The target was tRNA pseudouridine synthase from Polarella glacialis.

Target sequence: MVTCWKRYVYRIPLCGDQGIDVLRSFCETATQVVGAGSSDRPLDITQMQAAAALLLGSHDFAGFQSRGGRQSTVRTLHRCEVLEEFPSVAIVMEADGFLMHMCRILAGTLLEVGAGLRRPEQVLRIFESGNRSEAGPTLAAAGLCLEHVEHEKKWSQQLSESISLEVTWPPLPDSAT

Starting minibinder sequence: SILEELTQKAVEFYNTGASEDEMISLAIEFGKEANKEGMTEEIAKKLNEFKEIYKEYAKKLAQ

Predicted structure:
Amino acid sequence: MVTCWKRYVYRIPLCGDQGIDVLRSFCETATQVVGAGSSDRPLDITQMQAAAALLLGSHDFAGFQSRGGRQSTVRTLHRCEVLEEFPSVAIVMEADGFLMHMCRILAGTLLEVGAGLRRPEQVLRIFESGNRSEAGPTLAAAGLCLEHVEHEKKWSQQLSESISLEVTWPPLPDSAT
Amino acid sequence: SILEELTQKAVEFYNTGASEDEMISLAIEFGKEANKEGMTEEIAKKLNEFKEIYKEYAKKLAQ
């Protein structure tokens, strides 16, 4: 297999109104997460970070996909961090592969935790159930960037391609992870 | 290892009835260390151990 793992980052602006505006501009279901009249509540970054730690590892991520195919839904999420990158929050996700909309659903689920709508440990129930309806909303594609793709390299290409590519991509389409 | 120490601390927190804030801080510390590691079978096992303790802690608090 060519690809070993990928890094996606989902960014949410932290400033009060801008944070809510980002949610409204990216996904209508995110409006339901924070509510139209609750735009003044700051995100609880600490709780989001605890939930992110619980998402790490090898799991059946079926509950975090929009539509399943015939391929395995087991993935290994080896990095999941919530970082304050003023003026935004960055949700960094690295895995051996991602299911349809997986990054955007993970980000939506973490956003619910930050908004106080979900306790951190409740994310573990989603692994157990595999039920998409128990996860958070699929946030808008515009917030998601593919930042790194790590490949298995052939011997003959090793010297010319020895560096990992650190790139920022335009926002991915809605069918993207 | 650091992850083993943090998991043992989670057991202590469960047994002594540590506050929710303390357990959340411990989970954050665990996540920081786990994010630095490559994902091996050993690391995955430690993650699962920590998560099980955290789940049991959360159940104990809800009772």

All structures and changes in binding described here were computed predictions, not laboratory measurements.

## Round 1: A58M

A58, in the binder's third helix, rested against target E121. Replacing it with methionine was predicted to weaken binding greatly. M58 still touched E121, but binder I24 lost target T46 and binder A27 lost target A50. The longer side chain may have levered the second helix away from the target.

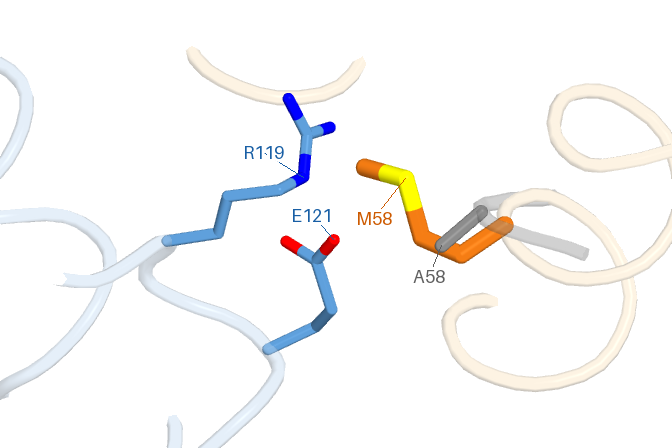
A58M beside target R119 and E121, with the old side chain gray, the new one orange and target residues blue. Only one of the repeated predictions is pictured each time, with dashes for its possible hydrogen bonds; the discussion ignores those that don't recur across predictions.

## Round 2: T7I

T7, in the binder's first helix, had no lasting contact with the target. With isoleucine there, predicted binding was essentially unchanged, and the change was not kept. I7 also stayed clear of the target, which probably explained its indifference. Binder I24 lost target T46 at no apparent cost.

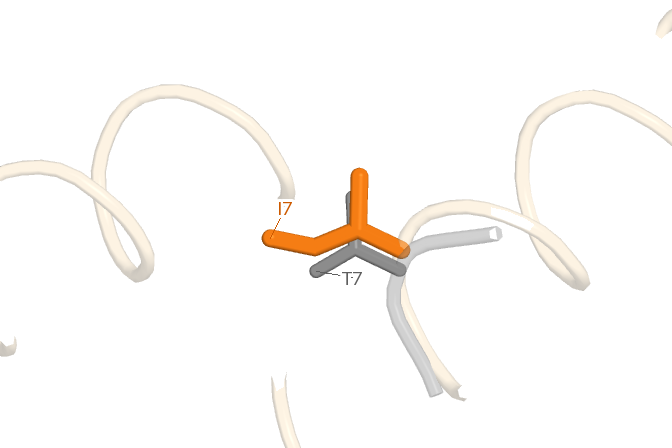
T7I, with no target residue near enough to draw.

## Round 3: I24L

In the binder's second helix, I24 lay against target T46 and Q47. The leucine variant was expected to be a much weaker binder. L24 met target A50 and P120 instead. Leucine is the same size as isoleucine but branches farther from the backbone, so shape probably mattered here as well as hydrophobicity.

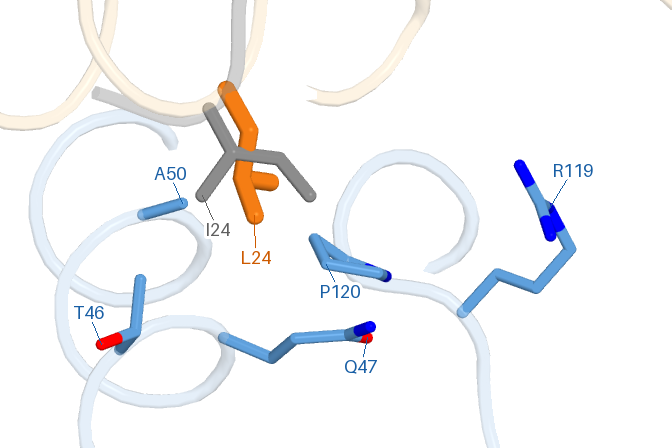
I24L among target T46, Q47, A50, R119 and P120.

## Round 4: Y54R

Y54, in the binder's third helix, covered target L54 and E121. Arginine in its place scored far below the baseline. R54 formed a salt bridge with E121, hydrogen-bonded to the backbone of target A50 and touched A50 and L54. Meanwhile, binder A27 lost A50 and binder K51 lost target L124. The new polar bonds apparently could not replace a broad aromatic ring over a nonpolar patch.

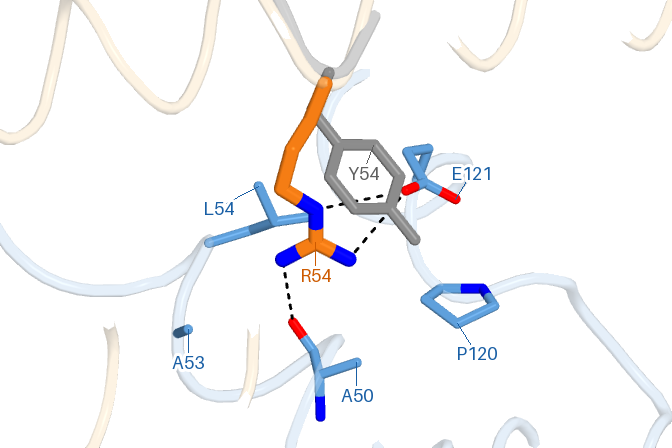
Y54R with target A50, A53, L54, P120 and E121.

## Round 5: A44E

A44, early in the binder's third helix, made no steady contact with the target. Glutamate there was predicted to strengthen binding, and A44E entered the baseline. E44 reached target S58 and hydrogen-bonded to its backbone, although binder K51 gave up its bond to the backbone of target L54. The gain probably came from engaging a strand backbone that alanine's methyl group could not bond to.

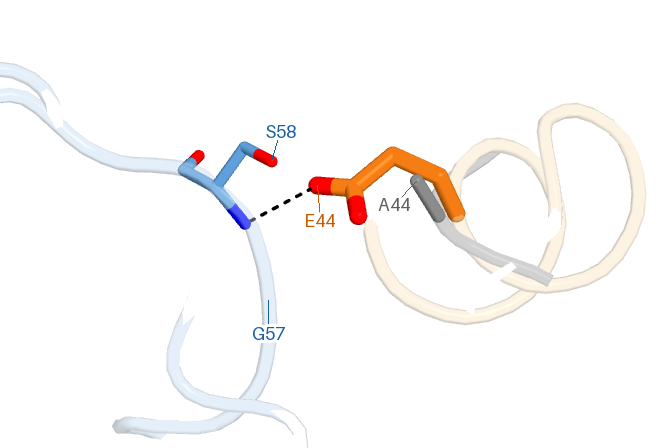
A44E next to target G57 and S58.

## Round 6: A58K

Binder A58, still against target E121, was changed to lysine. Predicted binding was weaker than for the baseline. K58 made a salt bridge with E121 but also brought its positive charge near target R119, and binder K51 regained its bond to the target L54 backbone. Repulsion may have contributed, but since uncharged methionine also fared poorly, limited room was the simpler explanation.

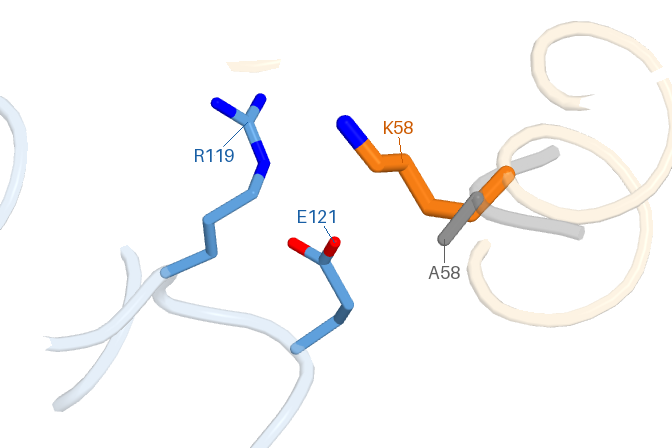
A58K near target R119 and E121.

## Round 7: K51S

K51, in the binder's third helix, touched target L54, H59 and L124 and hydrogen-bonded to H59 and the L56 backbone. Shortening it to serine was predicted to be harmless, though it offered no gain and was not adopted. S51 retained only L124, while binder F50 came against target L54. That nonpolar contact may have compensated, or the lysine's bonds may have been worth little.

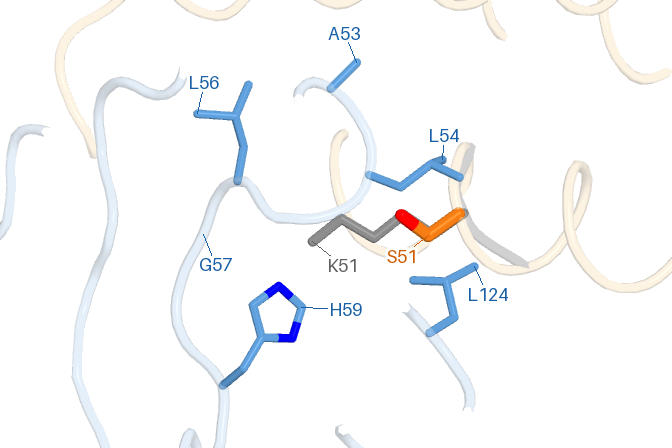
K51S with target A53, L54, L56, G57, H59 and L124.

## Round 8: E49R

Binder E49, in the third helix, had no consistent partner on the target. Reversing its charge with arginine was predicted to be helpful, and E49R joined A44E in the baseline. R49 made no steady target contact either, so the contacts did not explain the gain. An effect on the binder's overall charge or helix stability was possible.

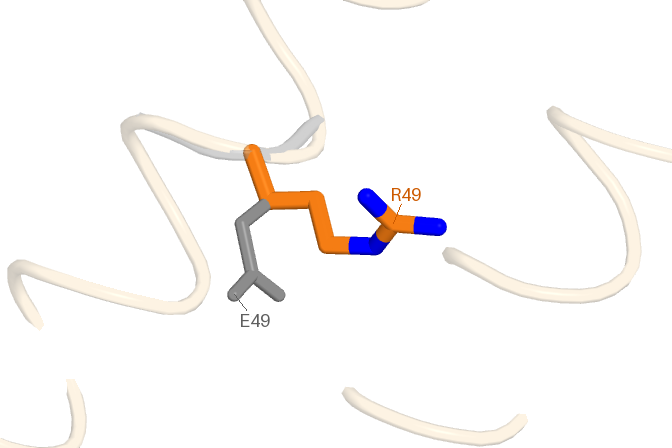
E49R, with no target residue within drawing distance.

## Round 9: A34S

A34, in the binder's second helix, only grazed target L56 and H78. The serine variant scored level with the baseline and was set aside. S34 brushed the same residues, while neighboring binder N35 lost L56. Serine was probably small enough to fit much as alanine had.

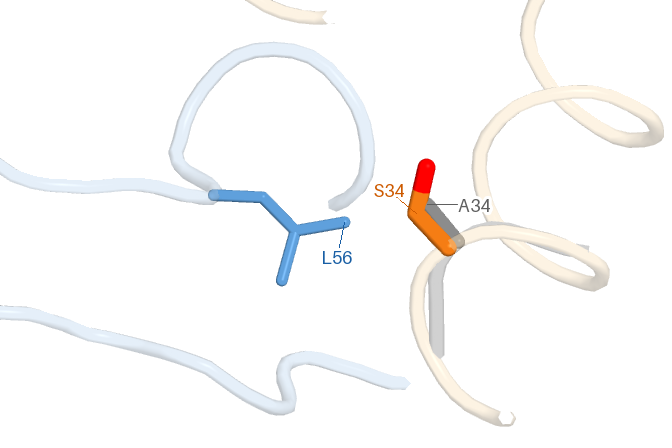
A34S beside target L56.

## Round 10: A34L

The same alanine, at the fringe of target L56 and H78, was next replaced with leucine. This change was predicted to be harmful. L34 pressed against L56, binder N35 lost L56, and binder K51 regained its bond to the target L54 backbone. Serine had cost N35 the same contact without a penalty, so crowding by the larger leucine was the likelier cause.

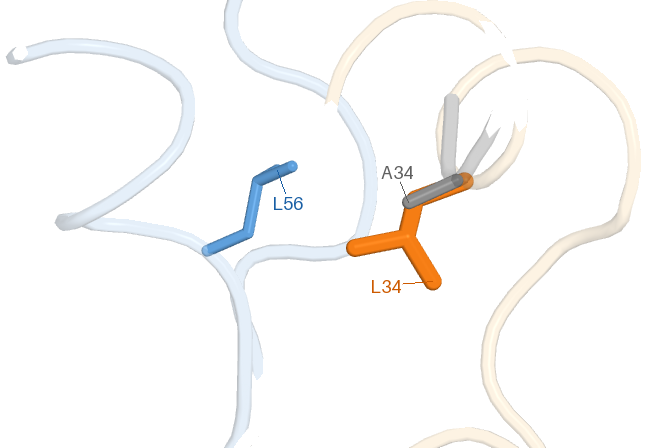
A34L beside target L56.

## Round 11: L47I

Binder L47, in the third helix, sat against target L56. Isoleucine left predicted binding about where it was, so leucine stayed. I47 preserved the L56 contact, while binder K51 lost target L124 and bonded again to the target L54 backbone. Either branched aliphatic side chain seemed able to cover L56.

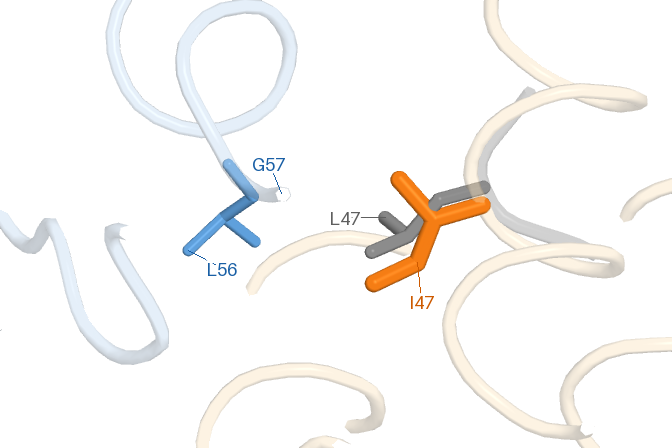
L47I with target L56 and G57.

## Round 12: M39L

From the loop between the binder's second and third helices, M39 reached target G57, T76 and H78. Leucine was predicted to be neutral and was not retained. L39 kept G57 and H78 but not T76, and the bond from binder K51 to the target L54 backbone reappeared. A somewhat shorter nonpolar side chain apparently sufficed.

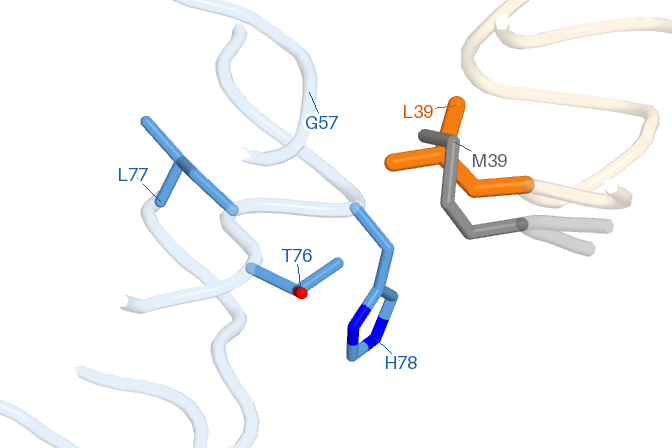
M39L with target G57, T76, L77 and H78.

## Round 13: K51A

Binder K51, with its contacts to target L54, L56, H59 and L124, was trimmed to alanine. The variant was expected to bind about as well as the baseline, which remained in place. As with serine, only the L124 contact survived and binder F50 met target L54. Binder I24 also lost target A50. Together, the small replacements suggested that the lysine's hydrogen bonds were dispensable.

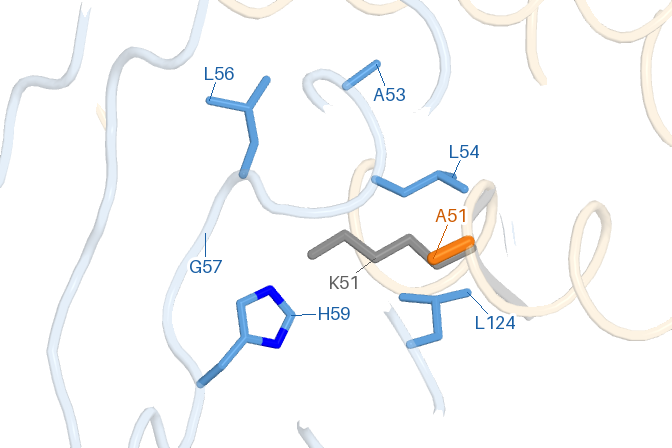
K51A with target A53, L54, L56, G57, H59 and L124.

## Round 14: E44H

In the baseline, binder E44 lay along target G57 and S58 and hydrogen-bonded to the S58 backbone. Histidine scored neither above nor below it, and glutamate was kept. H44 reproduced these contacts, and binder K51 recovered its bond to the target L54 backbone. The hydrogen bond to S58 therefore seemed to matter more than a negative charge.

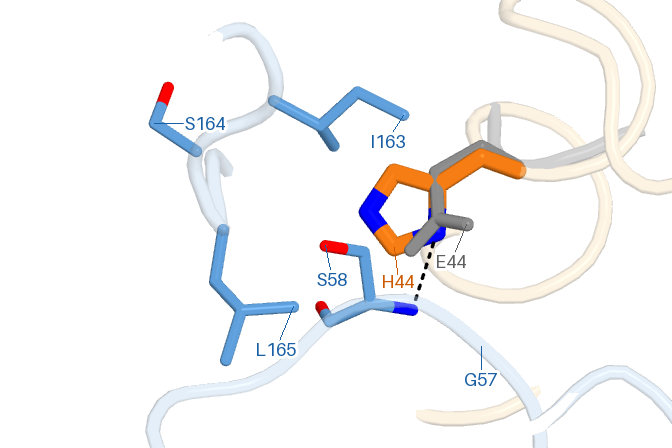
E44H with target G57, S58, I163, S164 and L165, the old binder superimposed on the new pose.

## Round 15: I24Y

Binder I24, which by then rested on target A50, was changed to tyrosine. The result was expected to be a weaker binder. Y24 spread across target Q47, A50 and P120, but the wider contact brought no benefit. Both leucine and tyrosine had reached toward P120 and scored lower, suggesting that isoleucine's compact, beta-branched shape suited this site.

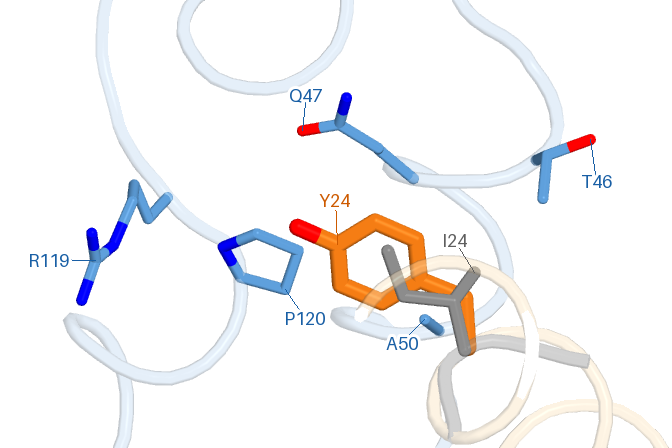
I24Y among target T46, Q47, A50, R119 and P120.

## Round 16: L47Y

Tyrosine was tried in place of binder L47, the partner of target L56. Predicted binding was far weaker. Y47 still touched L56 and added contact with target A53, including a hydrogen bond to its backbone, but binder I24 lost target A50. Since isoleucine had been tolerated, the ring was probably too large and disturbed how the helices sat.

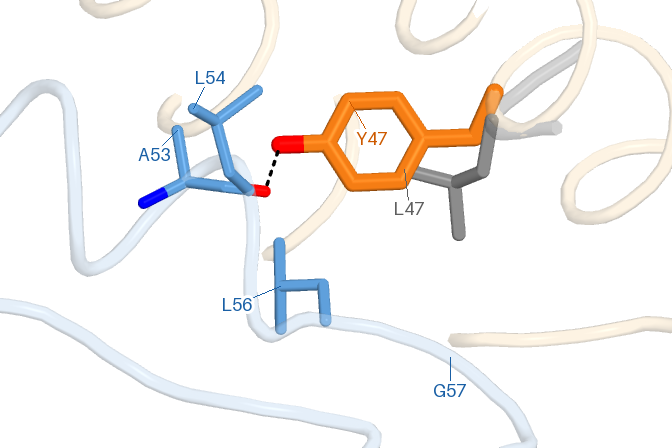
L47Y with target A53, L54, L56 and G57.

## Round 17: E44D

Binder E44, which touched target G57 and bonded to the S58 backbone, was shortened to aspartate. The change was predicted to make little difference and was not carried forward. D44 held on to S58 and the hydrogen bond, but not G57. Binder M39 lost target T76, and binder K51 regained its bond to the target L54 backbone. Glutamate, histidine and aspartate all bonded to S58, which probably explained their similar outcomes.

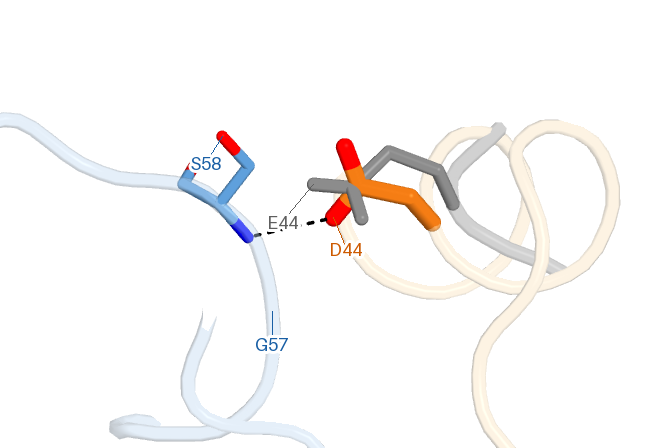
E44D next to target G57 and S58.

## Round 18: E20Q

E20, at the start of the binder's second helix, formed a salt bridge with target R119. Removing its charge with glutamine was predicted to be harmless but no improvement, so E20 remained. Q20 made only glancing contact with R119. The salt bridge had apparently contributed little, as is common for ion pairs that compete with water.

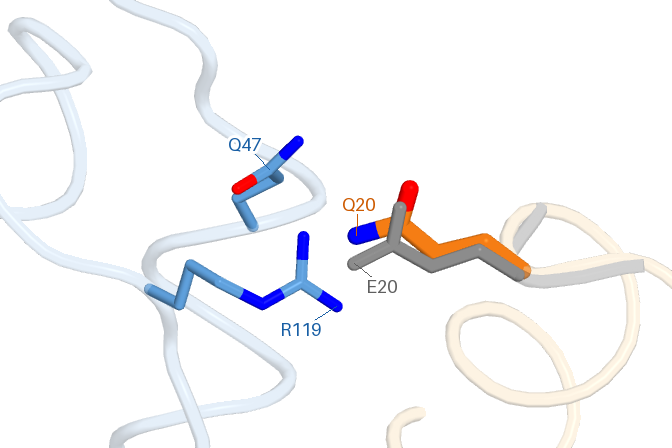
E20Q near target Q47 and R119.

## Round 19: A27R

A27, in the binder's second helix, sat against target A50. Arginine there was predicted to weaken binding severely. The binder adopted a different pose, with R27 against target L54. A close meeting of two alanines probably left no room for a long, charged side chain.

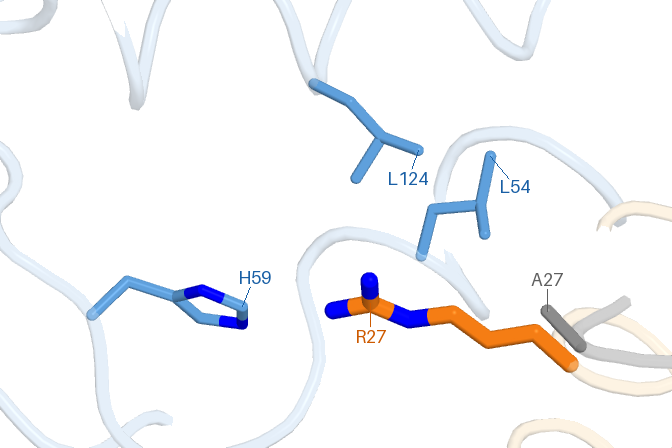
A27R with target L54, H59 and L124, the old binder superimposed on the new pose.

## The final design

The best design combined A44E and E49R. It was expected to be a much stronger binder than the starting design, and its interface was predicted with confidence.

Final sequence: SILEELTQKAVEFYNTGASEDEMISLAIEFGKEANKEGMTEEIEKKLNRFKEIYKEYAKKLAQ

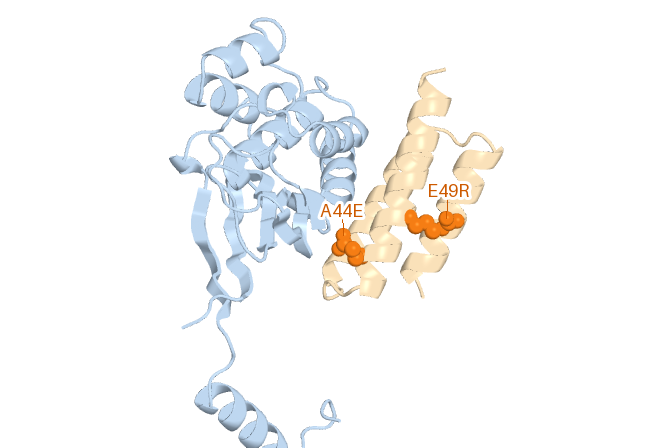
The final complex, with the target pale blue, the binder pale orange and the side chains that differ from the start as orange spheres.

## What the target wanted

The predictions favored a close, largely nonpolar fit over target A50, L54 and L56. On the binder, that meant isoleucine at 24, alanine at 27, leucine or isoleucine at 47 and tyrosine rather than arginine at 54. Small residues were preferred at 34 and 58, and either methionine or leucine served at 39. Binder I28, N35 and K55 also contacted the target but were never varied, so their importance remained untested.

Among polar residues, the predictions favored a side chain at binder position 44 that could hydrogen-bond to the target S58 backbone. They also favored arginine at binder position 49, for reasons the contacts did not reveal. The charge of binder E20 and the hydrogen bonds of binder K51 each appeared optional.

The changes to avoid were added bulk at binder positions 27, 34, 47 and 58, a different shape at 24, and trading the ring at 54 for a charge. In these models, new salt bridges and hydrogen bonds did not make up for a side chain that seemed to fit poorly.